# A nanobody interface with a Streptomyces LuxR-family regulator

The starting design was a 125-residue nanobody modelled against a LuxR-family regulatory protein from Streptomyces, possibly a single domain of it. It sat across a patch of helices and loops, held mainly by its second and third binding loops, CDR2 and CDR3.

Target sequence: MTAQLLTPAQVRVIAGYARGRRTHEIAADAHVTISAVRAHVDRAIARAGLKSHRQAALVDHAYARGYLAGLQPEPRPPASVAGRQLQVLRFLAEGLTAEEIAAQLGLKPSTVIEHCTRLYATLGARHRAHAVALGWQAGLLGPAPKSVGRR

Starting nanobody: EVQLVESGGGLVQPGGSLRLSCAASGFTFNEYAMSWVRQAPGKGLEWVATISNVGEFKYYVDSVKGRFTISRDNAKKSLYLQMNSLRAEDTAVYYCARVRGYPPYFGSLEYLDHRGQGTLVTVSS

Computed backbone of the complex, before any changes:
Amino acid sequence: MTAQLLTPAQVRVIAGYARGRRTHEIAADAHVTISAVRAHVDRAIARAGLKSHRQAALVDHAYARGYLAGLQPEPRPPASVAGRQLQVLRFLAEGLTAEEIAAQLGLKPSTVIEHCTRLYATLGARHRAHAVALGWQAGLLGPAPKSVGRR
Amino acid sequence: EVQLVESGGGLVQPGGSLRLSCAASGFTFNEYAMSWVRQAPGKGLEWVATISNVGEFKYYVDSVKGRFTISRDNAKKSLYLQMNSLRAEDTAVYYCARVRGYPPYFGSLEYLDHRGQGTLVTVSS
Repeated sequence: MTAQLLTPAQVRVIAGYARGRRTHEIAADAHVTISAVRAHVDRAIARAGLKSHRQAALVDHAYARGYLAGLQPEPRPPASVAGRQLQVLRFLAEGLTAEEIAAQLGLKPSTVIEHCTRLYATLGARHRAHAVALGWQAGLLGPAPKSVGRR
Repeated sequence: EVQLVESGGGLVQPGGSLRLSCAASGFTFNEYAMSWVRQAPGKGLEWVATISNVGEFKYYVDSVKGRFTISRDNAKKSLYLQMNSLRAEDTAVYYCARVRGYPPYFGSLEYLDHRGQGTLVTVSS
């Protein structure tokens, strides 16, 4: 399936998840039903060519493809995420479940859940899609920056 | 090969208006966010504004809010900056630039991977 551009309505819904809003809050803000928001998510997943219905992967896609450039980062203290928790964050961005991450890392799923809990606390995230967004905003995801100011 | 060509600069009186254009080629324009940056005489680069790949989000440096409007036409592969109520301090060479990824904070020049040659805007009596 060839990826297609997301619509403005789809981007607005994804931006809501990137802010840590839940489906019912996005629906209330847009004056639409919860079902309408879920339909936007399903269509956005299809347009993005994503294999699974995961909000975290959709948020990652939107950041990676520039849909959310110009959406101001949330004011937050610097976060230090390294090692196992950074690996977990990267898998969350790919849309993996705790069980799938556990298989990739040779861990028990309960251990992955503990890592997610600490990761969310460190980032100040309300849910996994929000953690992915905060990861992008903190420079923990995405391409390495170009050097600026070098001679 | 990525190319960005700015145009529309010139001499204008304070309070005047100019519209800058940037023609893009050599890449899939609608897959990238774009920015305007400027360099005043003898100064470093300053970020001015960013627009998302499909134009849903726009963000500006505080000094130009309410006076400048960033826009794009993806069918024409063009980026624009409408500059109103121009001031002497807006005098600069203006560059359009392609955004790589998502900057952790706006004003971060590390996330701009290409820019054009620039177009000079002079605001003087």

In CDR2, Asn53 hydrogen-bonded to the target backbone from Arg65 to Tyr67, while Phe57 lay against a largely hydrophobic surface nearby. In CDR3, Tyr102 reached between target Tyr63 and Trp136, and Arg100, Glu110 and Tyr111 followed the target's C-terminal loop. Residues are numbered sequentially along each chain, not by an antibody scheme.

All structures, and all gains, losses and neutral results, were computed rather than measured. Each design was made from, and compared with, the best one so far, called the template. Swaps always refer to the nanobody.

## CDR2 and its neighbours

The first design carried p.Asn30Asp + p.Asn53Pro, and its predicted binding was greatly reduced. In the template, binder Asn30 touched target Leu5, and Asn53 bonded to the backbone of target Arg65, Gly66 and Tyr67. Proline has neither a side-chain amide nor a backbone NH to donate hydrogen bonds, which may have mattered. However, the variant could not be placed reliably, and the two swaps were not separated.

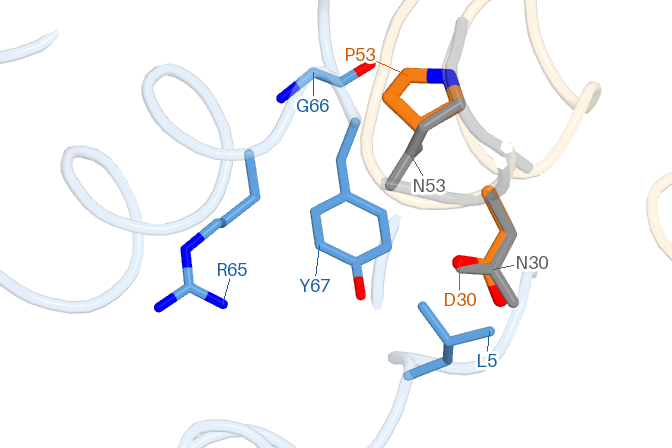
The p.Asn30Asp + p.Asn53Pro variant laid onto the template's pose, with old side chains gray, new ones orange, and target Leu5, Arg65, Gly66 and Tyr67 blue. Here and below, any dashes link polar atoms that lie close in one sampled model; the text follows the consensus of the predictions, so the two can differ.

With p.Phe57Leu + p.Phe106Tyr, predicted binding was reduced. Binder Phe57 had covered target Val11, Ala15, Leu68, Gly70 and Leu71, and binder Phe106 had lain along target Gly70 to Pro73. Leucine offers less packing surface, and tyrosine adds a hydroxyl that is costly to bury unpaired. Either could have been responsible, and no dependable pose emerged to distinguish them.

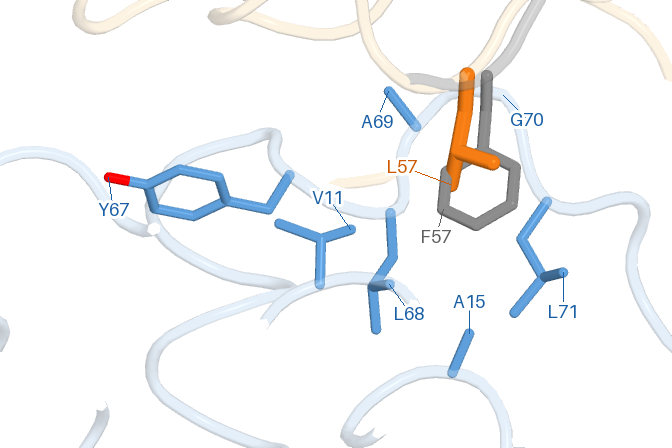
The p.Phe57Leu swap beside target Val11, Ala15 and Tyr67 to Leu71.

The single swap p.Asn53Gly sharply reduced predicted binding. Although the new contacts were uncertain, this design isolated position 53. Glycine removes the amide and makes the loop more flexible, so the asparagine side chain probably helped secure CDR2 to the target backbone.

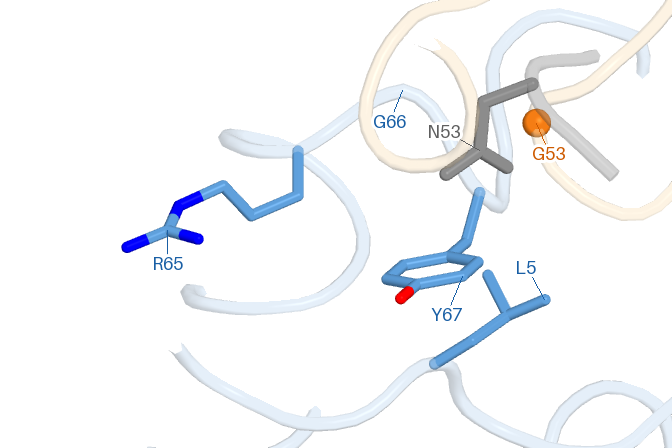
The p.Asn53Gly swap with target Leu5, Arg65, Gly66 and Tyr67.

Combining p.Tyr59Leu + p.Gly101Asn greatly reduced predicted binding. Binder Tyr59 had rested on target Gly70 and hydrogen-bonded to Gln72, while binder Gly101 only grazed target Trp136 and Pro143. Leucine cannot make that bond, and replacing glycine may have crowded or reshaped CDR3. Without a trustworthy pose, the cause stayed open.

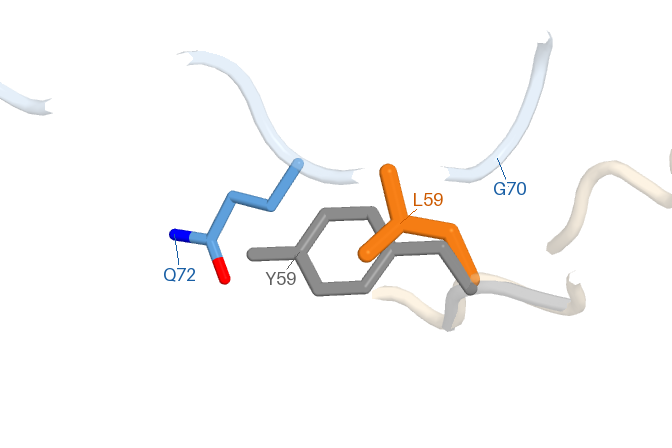
The p.Tyr59Leu swap laid onto the template's pose, near target Gly70 and Gln72.

For p.Thr50Tyr + p.Asn53Glu, predicted binding was strongly reduced. Binder Thr50 had fitted against target Ala69, where a large ring might lack room. At position 53, charged glutamate cannot donate hydrogen bonds to backbone carbonyls as asparagine can. Both explanations were inferred from the template, since the variant's placement was unclear.

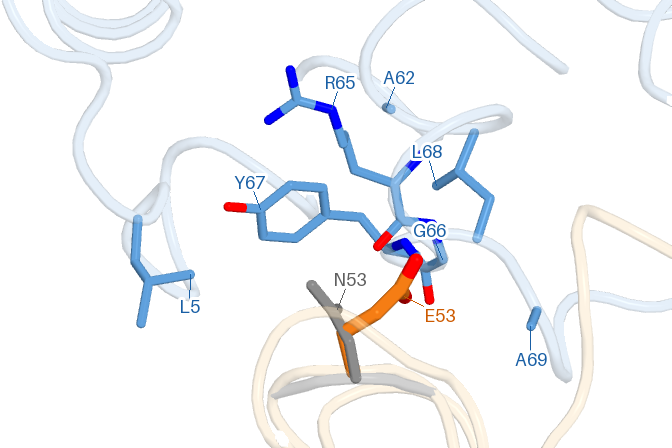
The p.Asn53Glu swap overlaid on the template's pose, with target Leu5, Ala62 and Arg65 to Ala69.

The design with p.Glu56Val + p.Lys58Thr improved predicted binding and became the template. Binder Glu56 had touched target Val11 and formed a salt bridge with Arg12, whereas Val56 nestled against target Pro8 and Val11. Position 58 only brushed target Gly70 before and after. A small hydrophobic side chain may have suited this helix face better than a charged one, since exposed salt bridges often contribute little, but neither swap was tested alone.

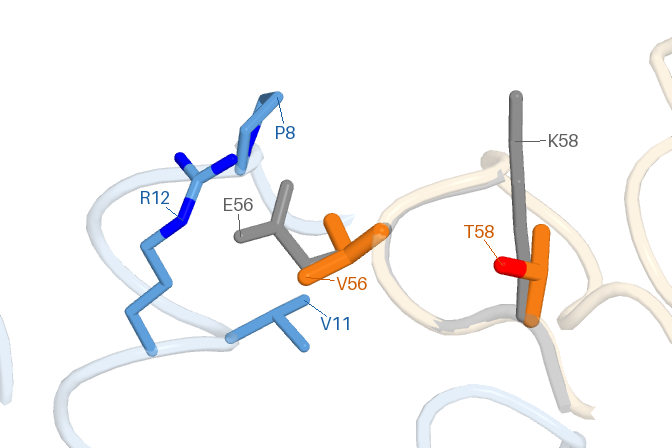
The p.Glu56Val + p.Lys58Thr swaps with target Pro8, Val11 and Arg12.

Adding p.Asn53Pro + p.Phe57Tyr left predicted binding greatly reduced, with no reliable pose. The design again lacked the amide that had bonded to the target backbone. It also added a hydroxyl to the ring that had faced target Ala15, Leu68 and Leu71. Given the glycine result, losing Asn53 could have been enough, so the effect of tyrosine remained unknown.

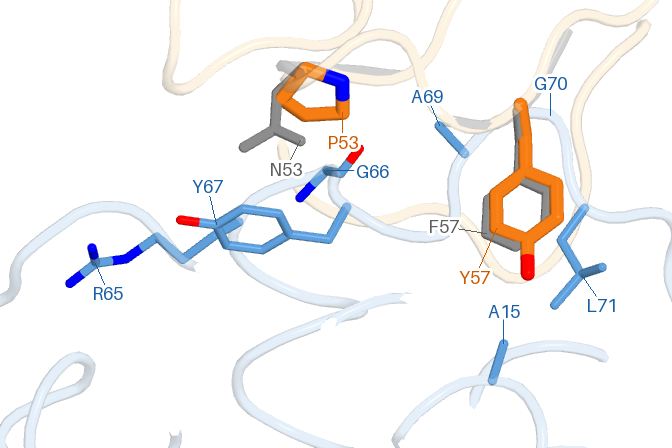
The p.Asn53Pro + p.Phe57Tyr variant laid onto the template's pose, near target Ala15, Arg65 to Tyr67 and Ala69 to Leu71.

## CDR3 and the rim of the interface

After p.Tyr111Val, predicted binding was essentially unchanged, and the template was kept. The tyrosine had leaned on target Pro145, while valine merely skimmed Ser147. Elsewhere, binder Val54 gained contact with target Leu5. Aromatic rings often pair well with proline, but this pairing was apparently either modest in value or offset by the new contact.

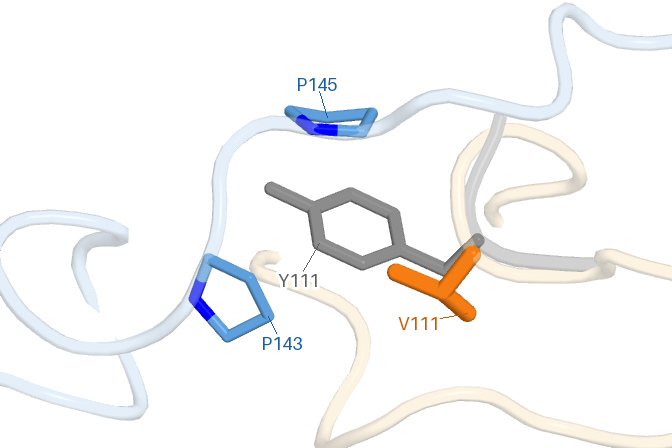
The p.Tyr111Val swap beside target Pro143 and Pro145.

With p.Leu112Phe, predicted binding improved, and the swap was carried forward. Neither side chain held a steady target contact in this comparison, so the contacts did not explain the gain. Later models placed Phe112 against target Val148, suggesting at most an intermittent hydrophobic interaction.

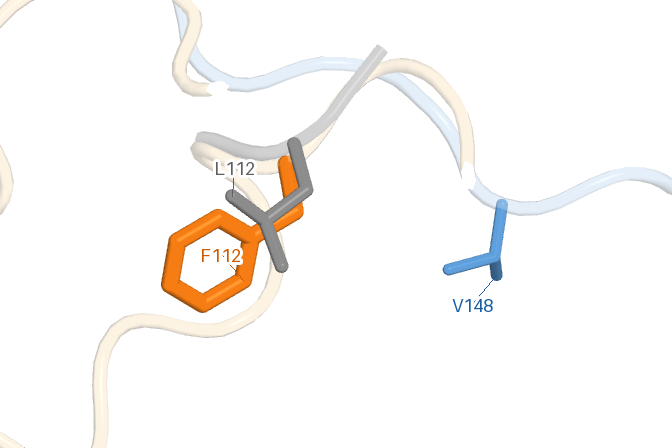
The p.Leu112Phe swap with target Val148.

The pair p.Tyr59Asn + p.Tyr105Arg improved predicted binding and gave the next template. Binder Asn59 still touched target Gly70 but gave up tyrosine's packing and hydrogen bond with Gln72. Position 105 had no lasting target contact in either form, and binder Val56 lost a contact with target Arg12 seen in only some models. These changes did not account for the gain, but they showed that the Gln72 bond was dispensable here. Its loss was therefore a doubtful explanation for the earlier Leu59 design.

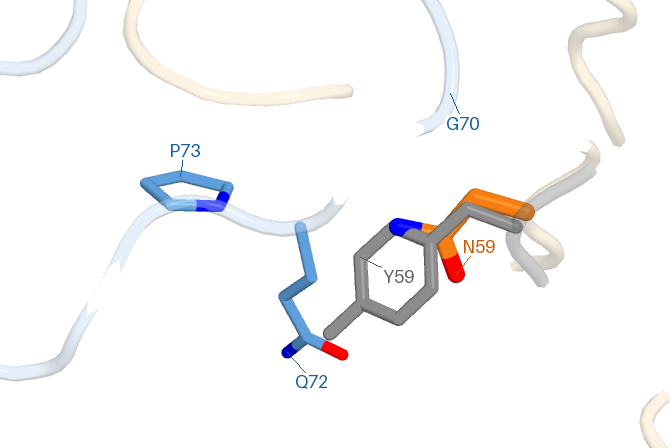
The p.Tyr59Asn swap near target Gly70, Gln72 and Pro73.

## The central patch and its flanks

In the design carrying p.Phe57Thr + p.Pro104Tyr, predicted binding was reduced. Binder Thr57 hydrogen-bonded to the backbone of target Tyr67 and Gly70 but no longer reached Ala15 or Leu68. Binder Tyr104 spread over target Gln137 to Gly139, where proline had met only Gly139, and binder Pro103 picked up target Ala69. The added contacts may have failed to repay the lost hydrophobic packing. That reading fitted every design lacking Phe57, although each also carried another swap.

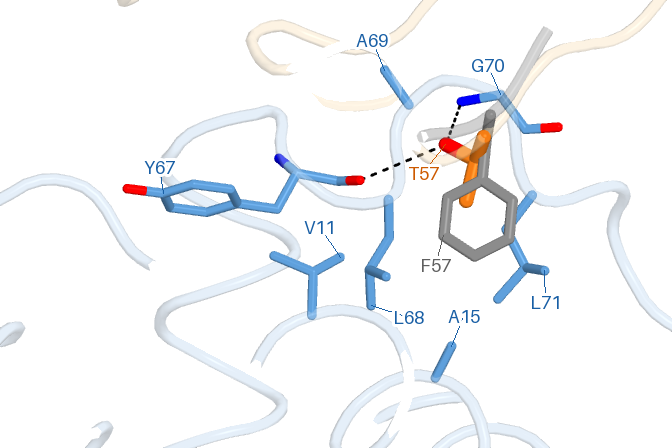
The p.Phe57Thr swap with target Val11, Ala15 and Tyr67 to Leu71.

Introducing p.Glu31Trp + p.Tyr102Trp greatly reduced predicted binding. Position 31 stayed at the fringe of target Leu5 and Arg65. Binder Trp102 kept target Tyr63, Trp136 and Gln137 and added Pro73, but lost Leu68, Ala69 and the hydrogen bond to the Leu71 backbone. Binder Phe106 and Tyr111 also slipped off target Leu71 and Pro145, respectively. The larger ring probably could not reproduce tyrosine's fit, though an effect of Trp31 was not excluded.

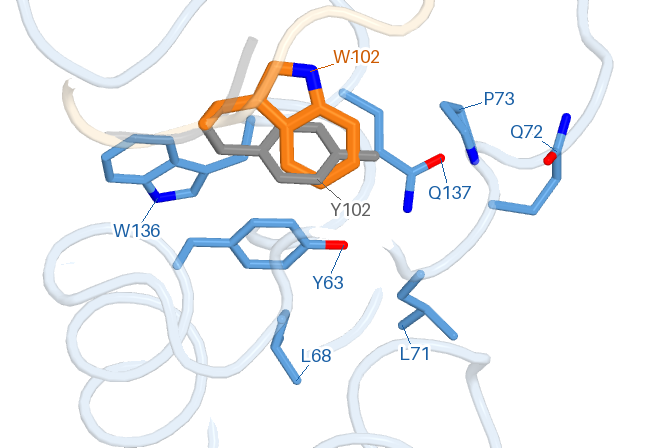
The p.Tyr102Trp swap among target Tyr63, Leu68, Leu71 to Pro73, Trp136 and Gln137.

The swaps p.Thr58Leu + p.Phe112Tyr left predicted binding about the same and were not retained. Position 58 still made only glancing contact with target Gly70. Binder Tyr112 lacked phenylalanine's contact with target Val148, and binder Phe106 left target Leu71. Meanwhile, binder Val54 and Pro104 gained target Leu5 and Ala138, respectively. These shifts may have balanced, and the Val148 contact did not appear essential.

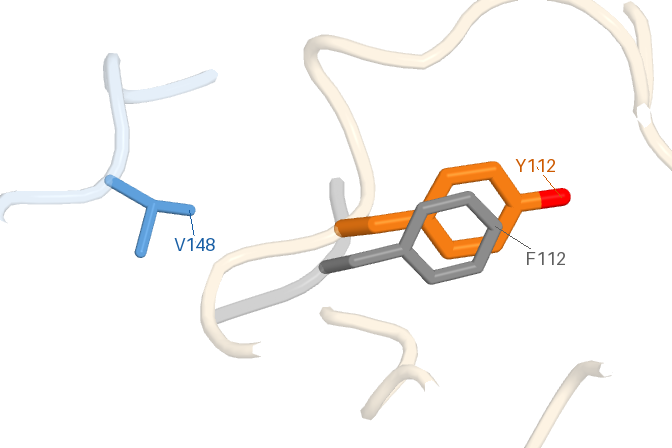
The p.Phe112Tyr swap with target Val148.

For p.Asn53Ala + p.Phe112Ile, predicted binding was sharply reduced. Binder Ala53 preserved the main-chain hydrogen bond with target Gly66 but lost the bond to Arg65 and the packing on Tyr67. Binder Ile112 had no steady hold on target Val148. New contacts from binder Val54 to target Leu5 and binder Phe106 to target Gln72 did not compensate. The missing amide was the likelier cause, given the glycine result, but isoleucine may have contributed.

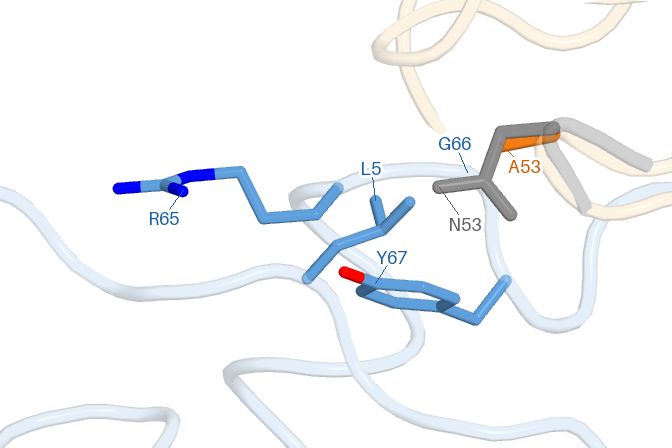
The p.Asn53Ala swap beside target Leu5, Arg65, Gly66 and Tyr67.

With p.Asn59Glu + p.Tyr102Gly, predicted binding was greatly reduced. Position 59 remained against target Gly70, but binder Gly102 only grazed target Tyr63, Ala64 and Trp136, losing tyrosine's packing and hydrogen bond. Binder Val56, Pro103 and Pro104 gained target Arg12, Tyr63 and Ala69, respectively, while binder Phe106 and Tyr111 again lost target Leu71 and Pro145. Since both larger and smaller replacements accompanied those losses, Tyr102 probably helped seat CDR3, although it was never changed alone.

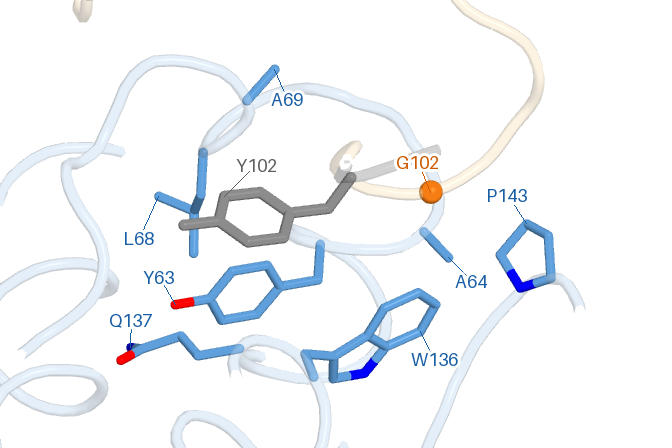
The p.Tyr102Gly swap among target Tyr63, Ala64, Leu68, Ala69, Trp136, Gln137 and Pro143.

## The whole interface

The best design carried p.Glu56Val + p.Lys58Thr + p.Tyr59Asn + p.Tyr105Arg + p.Leu112Phe. Its predicted binding was greatly improved over the start, and its interface was modelled with confidence.

Final nanobody: EVQLVESGGGLVQPGGSLRLSCAASGFTFNEYAMSWVRQAPGKGLEWVATISNVGVFTNYVDSVKGRFTISRDNAKKSLYLQMNSLRAEDTAVYYCARVRGYPPRFGSLEYFDHRGQGTLVTVSS

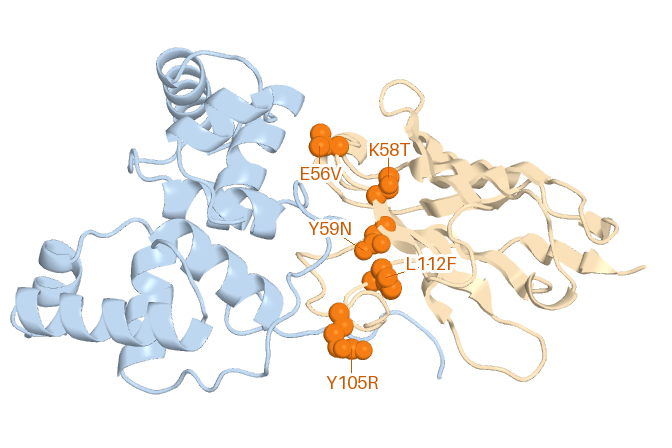
The final complex, with the target pale blue, the nanobody pale orange and side chains that differ from the start as orange spheres.

The predictions favored a binder built on three anchors. Asn53 supplied a short amide to the target backbone around Arg65, Phe57 covered the hydrophobic patch at target Ala15, Leu68 and Leu71, and Tyr102 combined aromatic packing with a bond to the target Leu71 backbone. Evidence was most direct for Asn53. Binder Arg100 and Glu110 bonded to the backbone of the target's C-terminal loop but were never varied.

Around these anchors, the predictions favored a small hydrophobic Val56 together with Thr58, polar Asn59 together with Arg105, and an aromatic ring at 112. Positions 58 and 111 tolerated the alternatives tried. The changes to avoid were those shared by poorer designs: removing the amide at 53, replacing the plain phenyl ring at 57, and enlarging or removing the side chain at 102, even when new contacts appeared elsewhere.